Client: The target is a cystatin domain-containing protein from Stentor coeruleus: MKAGGFNAAQAATGEVQNIIEQVRNAVADQIGNVGEYRAHSFQRQVVAGTNYKVKVHIFGDQYIHIKVFVPLPYTQQPPQLSTCETGKTESDPIN

The starting antibody Fv, numbered sequentially along each chain: VH: QVQLQESGPGLVKPSETLSLTCAVSGYSISDLYGAGWIRQPPGKGLEWIGSILVTGYTYYNPSLKSRVTISVDTSKNQFSLKLSSVTAADTAVYYCAGLDESGEYFDNWGQGTLVTVSS VL: QSVLTQPPSVSAAPGQKVTISCSGSSSNIGLFDVSWYQQLPGTAPKLLIYDNNRRPSGIPDRFSGSKSGTSATLGITGLQTGDEADYYCGTLDDYLYGVFGGGTKLEIK

Computed backbone of the complex, before any changes:
Amino acid sequence: MKAGGFNAAQAATGEVQNIIEQVRNAVADQIGNVGEYRAHSFQRQVVAGTNYKVKVHIFGDQYIHIKVFVPLPYTQQPPQLSTCETGKTESDPIN
Amino acid sequence: QVQLQESGPGLVKPSETLSLTCAVSGYSISDLYGAGWIRQPPGKGLEWIGSILVTGYTYYNPSLKSRVTISVDTSKNQFSLKLSSVTAADTAVYYCAGLDESGEYFDNWGQGTLVTVSS
Amino acid sequence: QSVLTQPPSVSAAPGQKVTISCSGSSSNIGLFDVSWYQQLPGTAPKLLIYDNNRRPSGIPDRFSGSKSGTSATLGITGLQTGDEADYYCGTLDDYLYGVFGGGTKLEIK
């Protein structure tokens, strides 16, 4: 069975921030106040589209991990929130 | 370490279908994320033909998409390339290469096989 | 479909340093990481750099990579005659199609 399927964690970019902005409301619907909501780091995987796992800074030392699916452009569909996990720290590996 | 080996006819007639296989050894194909096919005309650069994820999902170079089929056969531990309606412009060394675990780059390349399209 | 631009050739003396540029766009290098491939004469390409700046096992640290904006650079220091090869950059575009540069021939003089 193929292990992983996501690349090594990288520092967030403006494009990753733009992606998570498009699911901000979905995240807020699940956890309430999203605070600063700043992408810190991410991992990415090519599928029929792109899966992102993003560590997001909320407030102080509080982070969340979100998974976002970005469909291929021809679908003209926006990024979709897959999961949101709270209670994370800066050093927690993204799962 | 995974090893990849291309095979197929070295000579193909114009208008026919070029058909190649990429045999995977050292690993089960289910341990790979996928593979790509890349070609290189003599004396020229690399051209990506397409990629296939082991799930069967394919990406094709749009300039070739109408003529290309890439497939995976897990029972034979092989990937395949078919390129239909070939012309002399399709003469090239054809490589298969394994995708990394995220599907973003080619981490292991076969030796390549020359395919000549000629009458 | 996007295109990556590399100089056709570069040359340098043994022991020197060279850089090879790879220019793309916001729809490829601006979104995805750059990989570099070395093709020694008569051989298949080999992965040299991935994720912009990481080296696979067995690649010496005199090979380095970087990315800035929509451009990437391969650096080679301590040039050896065995480095004479063609070098290609590669990435994905926004449709997740593979994209290669045209290649750069490194001549050691």

Consultant: Every structure and binding effect here is a computational prediction, not a measurement.

Client: The first step is H:L53F + L:D94T, with H: and L: marking the antibody's heavy and light chains and target residues left unprefixed. H:Leu53 in CDR-H2 rests on Val47, and L:Asp94 in CDR-L3 grazes Pro73. Is the predicted effect on affinity enhancing, neutral or detrimental?

Consultant: Strongly detrimental, as predicted. No reliable binding arrangement emerges. Phenylalanine may be too bulky beside Val47, but the swaps aren't separated.

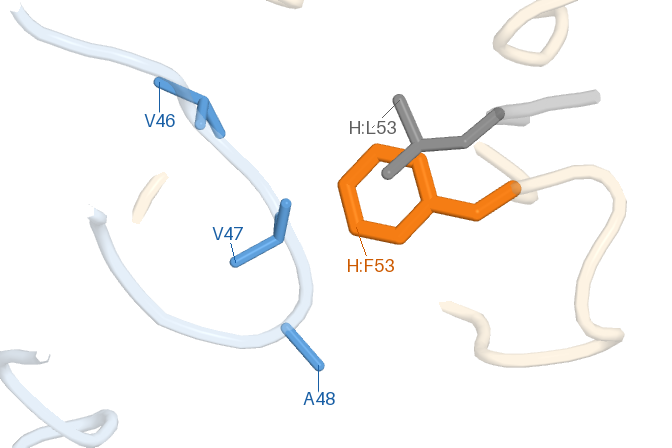
H:L53F near Val46, Val47 and Ala48, with the old side chain gray, the new one orange and target residues blue. Here and below, any dashes link polar atoms that lie close in one sampled model; a bond that most other predictions lack is treated as absent in the text.

Client: H:Glu101 in CDR-H3 skims the target's Lys2 to Phe6, and L:Asp94 grazes Pro73. Is H:E101D + L:D94G harmful or helpful?

Consultant: Neither; the prediction is roughly neutral. H:Asp101 forms a salt bridge with Lys2 and a backbone hydrogen bond with Gly5, while L:Gly94 stays marginal. Exposed charge pairs often add little, which may apply here. The starting design stays.

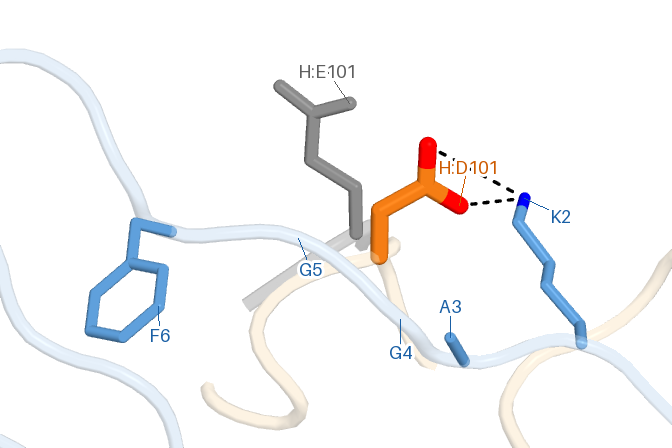
H:E101D beside the target's Lys2 to Phe6.

Client: H:Tyr33 in CDR-H1 lies against Gln45 and Val46, hydrogen-bonding to the latter's backbone. L:Leu31 touches Glu15 and bonds through its backbone to Arg44; L:Tyr95 covers Pro73. Would H:Y33W + L:L31Y + L:Y95H be expected to raise or lower binding?

Consultant: Lower it sharply, by prediction. The complex becomes uncertain. Tryptophan and tyrosine both add bulk at occupied sites, so crowding is plausible.

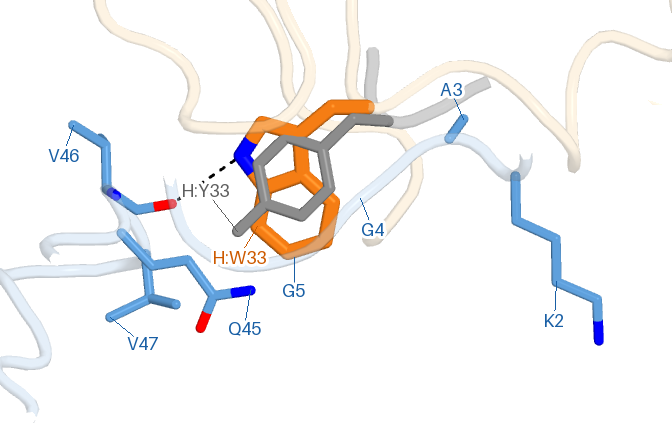
H:Y33W near Lys2 to Gly5 and Gln45 to Val47.

Client: In CDR-H3, H:Ser102 meets Phe6 and Asn7 and shares a backbone hydrogen bond with Val46, which H:Gly103 brushes. Does H:S102E + H:G103V make a better predicted binder?

Consultant: No, a much worse one in the prediction, with no dependable placement. A loop running this close to the target's backbone probably lacks room for larger side chains.

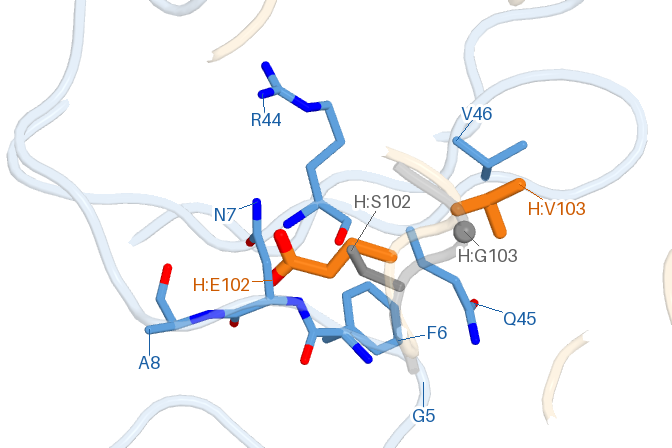
H:S102E + H:G103V laid onto the earlier design's pose, near Gly5 to Ala8 and Arg44 to Val46.

Client: From that same H:Ser102, and L:Asp94 at the edge of Pro73, does modelled binding get worse or better with H:S102G + L:D94R?

Consultant: Better, the prediction says. H:Gly102 gives up the Phe6 and Asn7 contacts but keeps the Val46 bond, and L:Arg94 settles against Pro73. Glycine may ease a tight fit, or arginine's long chain may add useful surface. Both enter the best design so far.

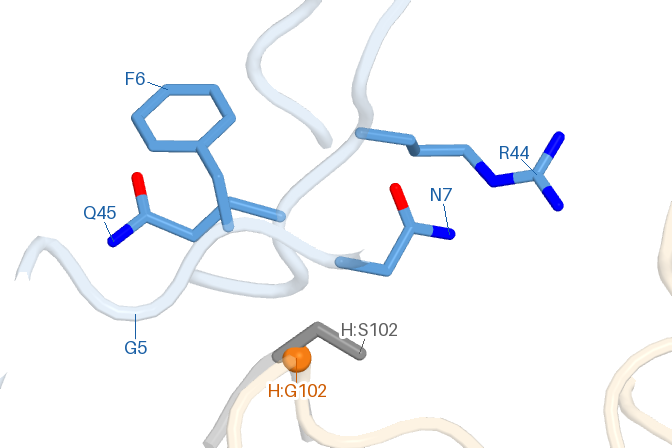
H:S102G near Gly5, Phe6, Asn7, Arg44 and Gln45.

Client: H:Tyr33 now lies against Gly5 and Val46, still bonded to the Val46 backbone. How would you classify H:Y33N?

Consultant: Enhancing, in the model, and it is kept. H:Asn33 only brushes Gly4 and Val46, while H:Tyr27 gains a hydrogen bond to the Met1 backbone. Removing the ring may let the target's N-terminal segment settle better.

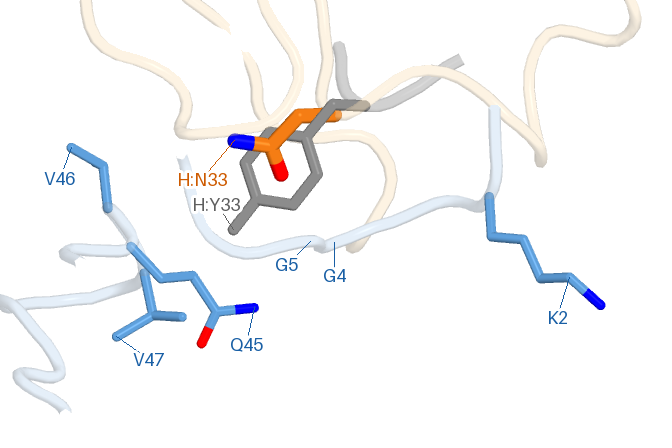
H:Y33N near Gly4, Gly5 and Gln45 to Val47.

Client: Besides those H:Tyr27 and H:Asn33 contacts, H:Glu101 rests on Gly5 with a backbone hydrogen bond. Does H:Y27F + H:N33I + H:E101N harm or help?

Consultant: It is predicted to harm. H:Phe27, lacking the hydroxyl, releases Met1. H:Ile33 meets Gly4 and H:Asn101 keeps the backbone bond, but H:Leu53 loses its packing with Val46, and H:Glu104 with Arg44. The losses may outweigh the new contact.

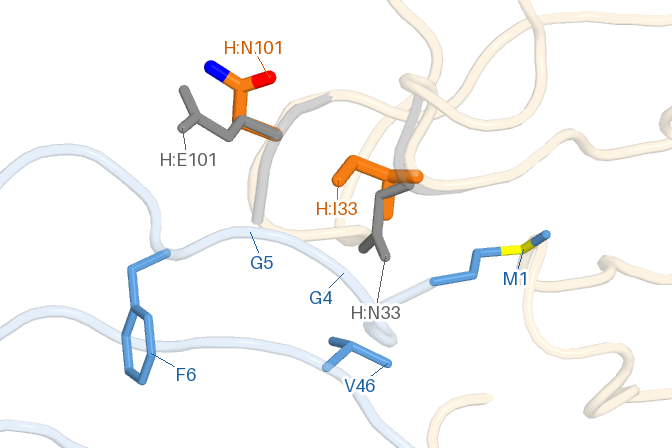
H:E101N + H:N33I near Met1, Gly4 to Phe6 and Val46.

Client: H:Gly103 brushes Val46 and L:Tyr95 covers Pro73. Is H:G103V + L:Y95S predicted to raise or lower binding?

Consultant: Lower it greatly; the model cannot place the antibody with confidence. H:G103V has now appeared in two such variants, suggesting this spot needs glycine, though serine's poorer cover of Pro73 could also matter.

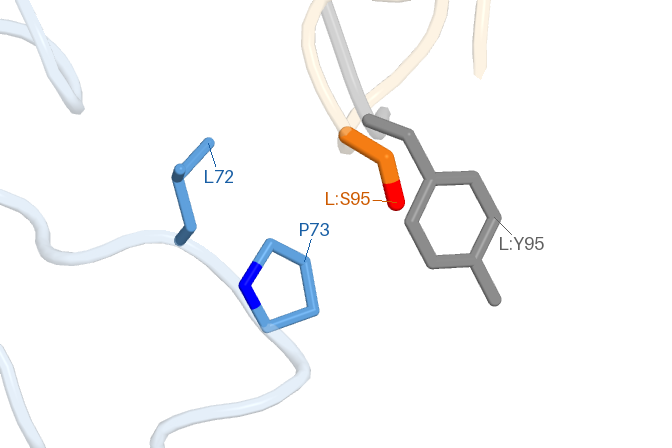
L:Y95S beside Leu72 and Pro73.

Client: H:Asp100 grazes Asn7, while L:Gly30 and L:Gly98 make no lasting contact. Does H:D100G + L:G30V + L:G98S improve the binder?

Consultant: Yes, by prediction, and all three join the best design so far. L:Val30 in CDR-L1 reaches Glu15 on a target helix; H:Gly100 and L:Ser98 stay clear. H:Asn33 and H:Gly102 gain hydrogen bonds to the Gly5 backbone, and L:Leu31 bonds to Arg44. H:Glu101 packs less on Gly5, and H:Glu104 loses its Asn7 bond and Arg44 packing. The loops may seat better, but no single swap can be credited.

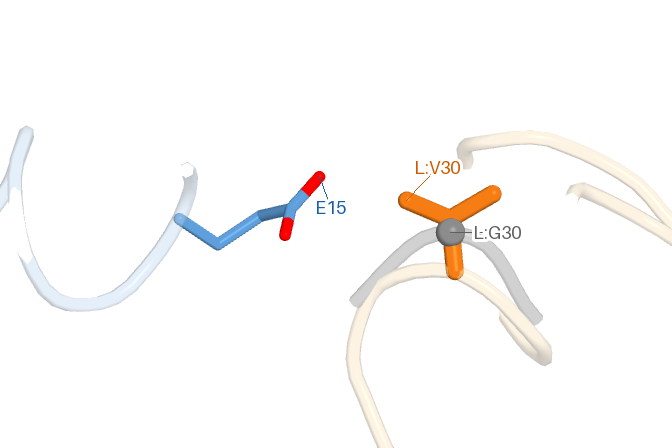
L:G30V beside Glu15.

Client: H:Asp31 in CDR-H1 lightly touches Met1, Lys2 and Ala3. Is computed binding worse or better with H:D31N?

Consultant: Most likely neither, so it isn't kept. H:Asn31 makes a backbone hydrogen bond with Ala3, and L:Leu31 meets Glu15. Securing a probably mobile chain end may bring little net gain.

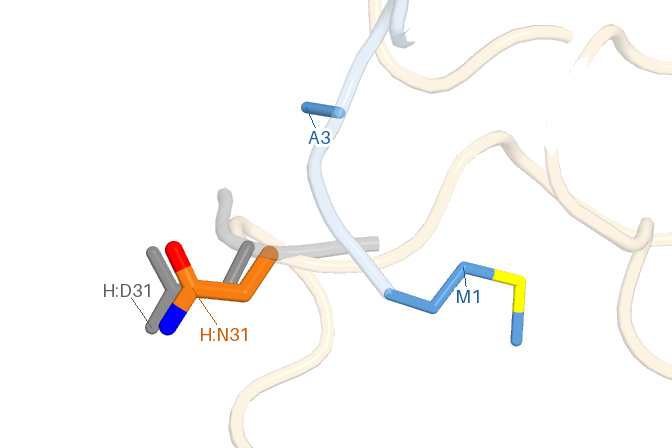
H:D31N near Met1 and Ala3.

Client: H:Asp107 grazes Met1. L:Asp33 in CDR-L1 hydrogen-bonds to Gln10 and forms a salt bridge with Arg44. Is H:D107T + L:D33Y enhancing, neutral or detrimental?

Consultant: Detrimental, as computed. L:Tyr33 keeps the Gln10 bond and leans on Gln10 and Arg44, but the salt bridge goes. H:Thr107 leaves Met1, and L:Val30 leaves Glu15. The ring may displace CDR-L1.

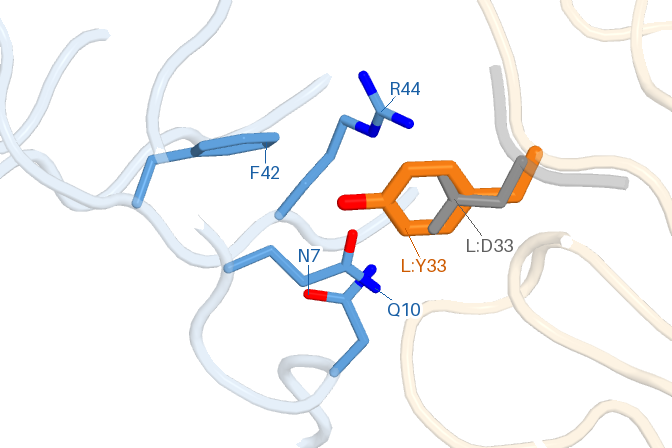
L:D33Y among Asn7, Gln10, Phe42 and Arg44.

Client: H:Gly102 bonds to the Gly5 and Val46 backbones, H:Glu104 pairs with Arg44, and L:Arg94 now just skims Pro73. Is H:G102H + H:E104S + L:R94V harmful or helpful?

Consultant: Very harmful, by prediction, leaving no trustworthy complex. Histidine may crowd the backbone pairing, and serine cannot balance Arg44's charge.

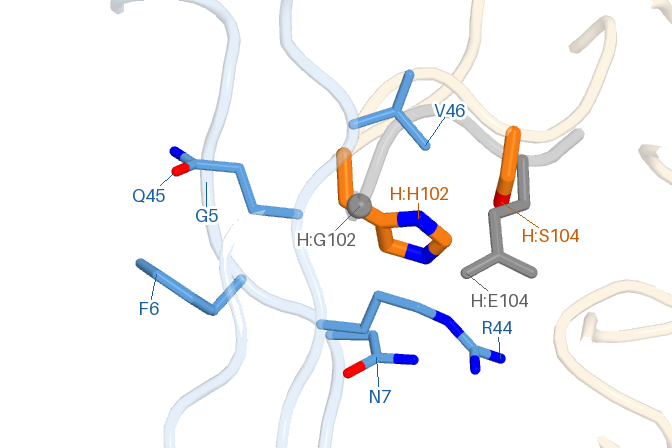
H:G102H + H:E104S near Gly5 to Asn7 and Arg44 to Val46.

Client: H:Tyr27 now only brushes Met1. H:Glu104 and L:Asp33 both pair with Arg44, the latter also bonding to Gln10. Would H:Y27F + H:E104N + L:D33S be expected to raise or lower binding?

Consultant: Lower it a great deal, the prediction says. H:Asn104 and the H:Glu101 backbone bond to Asn7, but L:Ser33 hardly reaches Gln10 or Arg44, H:Phe27 leaves Met1, and L:Val30 leaves Glu15. Stripping Arg44 of its acidic partners is the likeliest cause.

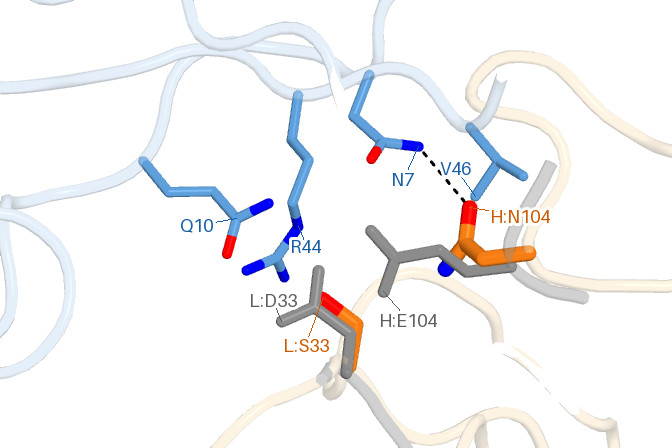
L:D33S + H:E104N near Asn7, Gln10, Arg44 and Val46.

Client: H:Leu32 skims Met1 and Ala3, L:Asp33 holds Gln10 and Arg44, and L:Tyr95 covers Pro73. Does H:L32I + L:D33N + L:Y95V make a better predicted binder?

Consultant: No, it's predicted to be about the same, and isn't adopted. L:Asn33 keeps the Gln10 bond without the salt bridge, L:Val95 still covers Pro73, and H:Ile32 loses contact. H:Glu104 gains Asn7 and L:Leu31 gains Glu15. Perhaps H:Glu104 can balance Arg44 alone.

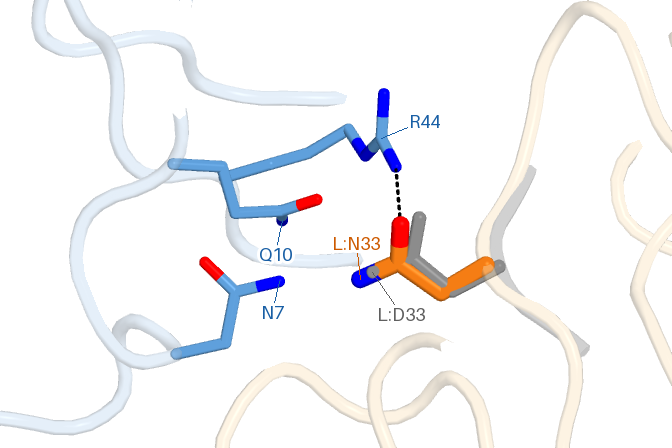
L:D33N near Asn7, Gln10 and Arg44.

Client: H:Asp107 grazes Met1, and L:Arg94 skims Pro73. Does predicted binding get worse or better with H:D107E + L:R94F?

Consultant: Most likely neither. L:Phe94 lies against Pro73, while H:Glu107 loses Met1. Aromatic rings often suit proline, but this spot seems too peripheral to matter much. Neither swap is kept.

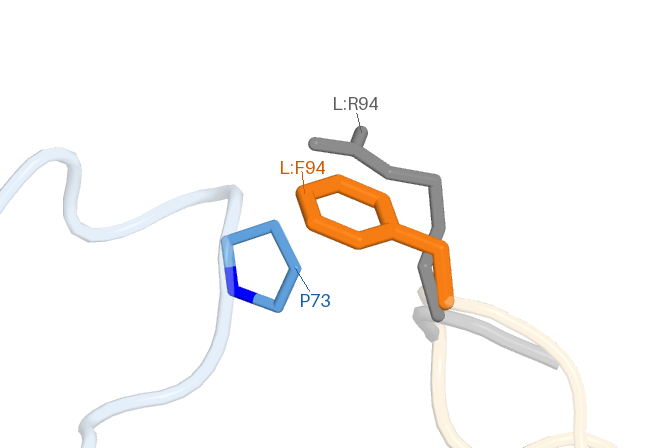
L:R94F beside Pro73.

Client: H:Leu32 in CDR-H1 lightly meets Met1 and Ala3. How would you classify H:L32R?

Consultant: Neutral, as modelled, so leucine stays. H:Arg32 finds no lasting partner, suggesting the old contacts contribute little.

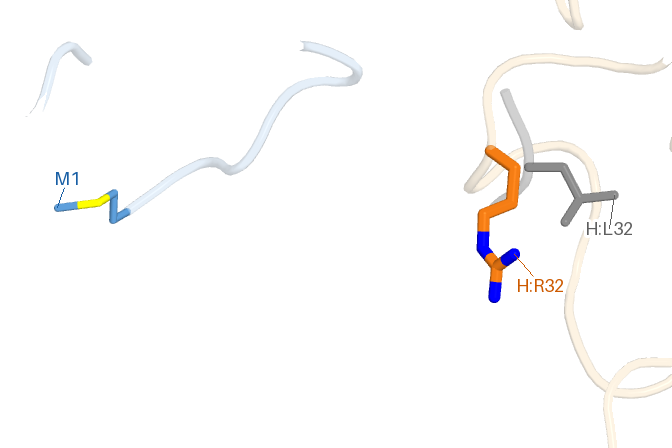
H:L32R near Met1.

Client: H:Asp31 skims Met1 to Ala3, and H:Gly102 bonds to Gly5 and Val46. Is H:D31N + H:G102L harmful or helpful?

Consultant: Severely harmful, in the prediction, with no credible binding arrangement. H:D31N alone was neutral, so leucine is the probable cause, presumably forcing the paired backbones apart.

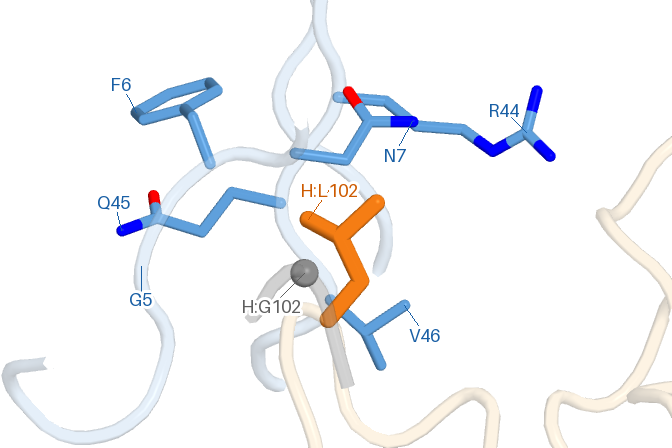
H:G102L near Gly5 to Asn7 and Arg44 to Val46.

Client: Which design is best overall?

Consultant: The one carrying H:Y33N + H:D100G + H:S102G + L:G30V + L:D94R + L:G98S. It is predicted to bind far better than the start, with a confidently modelled interface: VH: QVQLQESGPGLVKPSETLSLTCAVSGYSISDLNGAGWIRQPPGKGLEWIGSILVTGYTYYNPSLKSRVTISVDTSKNQFSLKLSSVTAADTAVYYCAGLGEGGEYFDNWGQGTLVTVSS VL: QSVLTQPPSVSAAPGQKVTISCSGSSSNIVLFDVSWYQQLPGTAPKLLIYDNNRRPSGIPDRFSGSKSGTSATLGITGLQTGDEADYYCGTLDRYLYSVFGGGTKLEIK

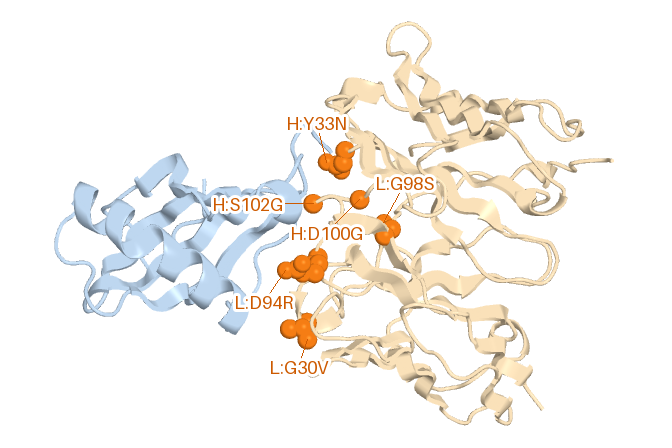
The final complex, target pale blue and binder pale orange, with side chains that differ from the start as orange spheres.

Client: What does this target want from a binder?

Consultant: The predictions favor close backbone contact with Gly5 and Val46, using glycine at H:102, probably glycine at H:103, and a small polar asparagine at H:33. They favor acidic partners for Arg44, at H:Glu104 and L:Asp33, though the latter can apparently be asparagine, which still bonds to Gln10. L:Phe32 and the L:Leu31 backbone also hold Arg44, and L:Val30 reaches Glu15.

Val46 to Gly49 and Leu72 take hydrophobic cover from H:Leu53, H:Tyr57, H:Tyr59 and L:Leu96, with H:Tyr59 also bonding to the Val47 and Gly49 backbones. Pro73 accepts tyrosine or valine at L:95.

The predictions argue against bulk at H:102 and, less certainly, at H:103, H:33, H:53 and L:33, and against leaving Arg44 without an acid. Extra contacts at the target's N-terminal tip or from L:94 show little predicted benefit.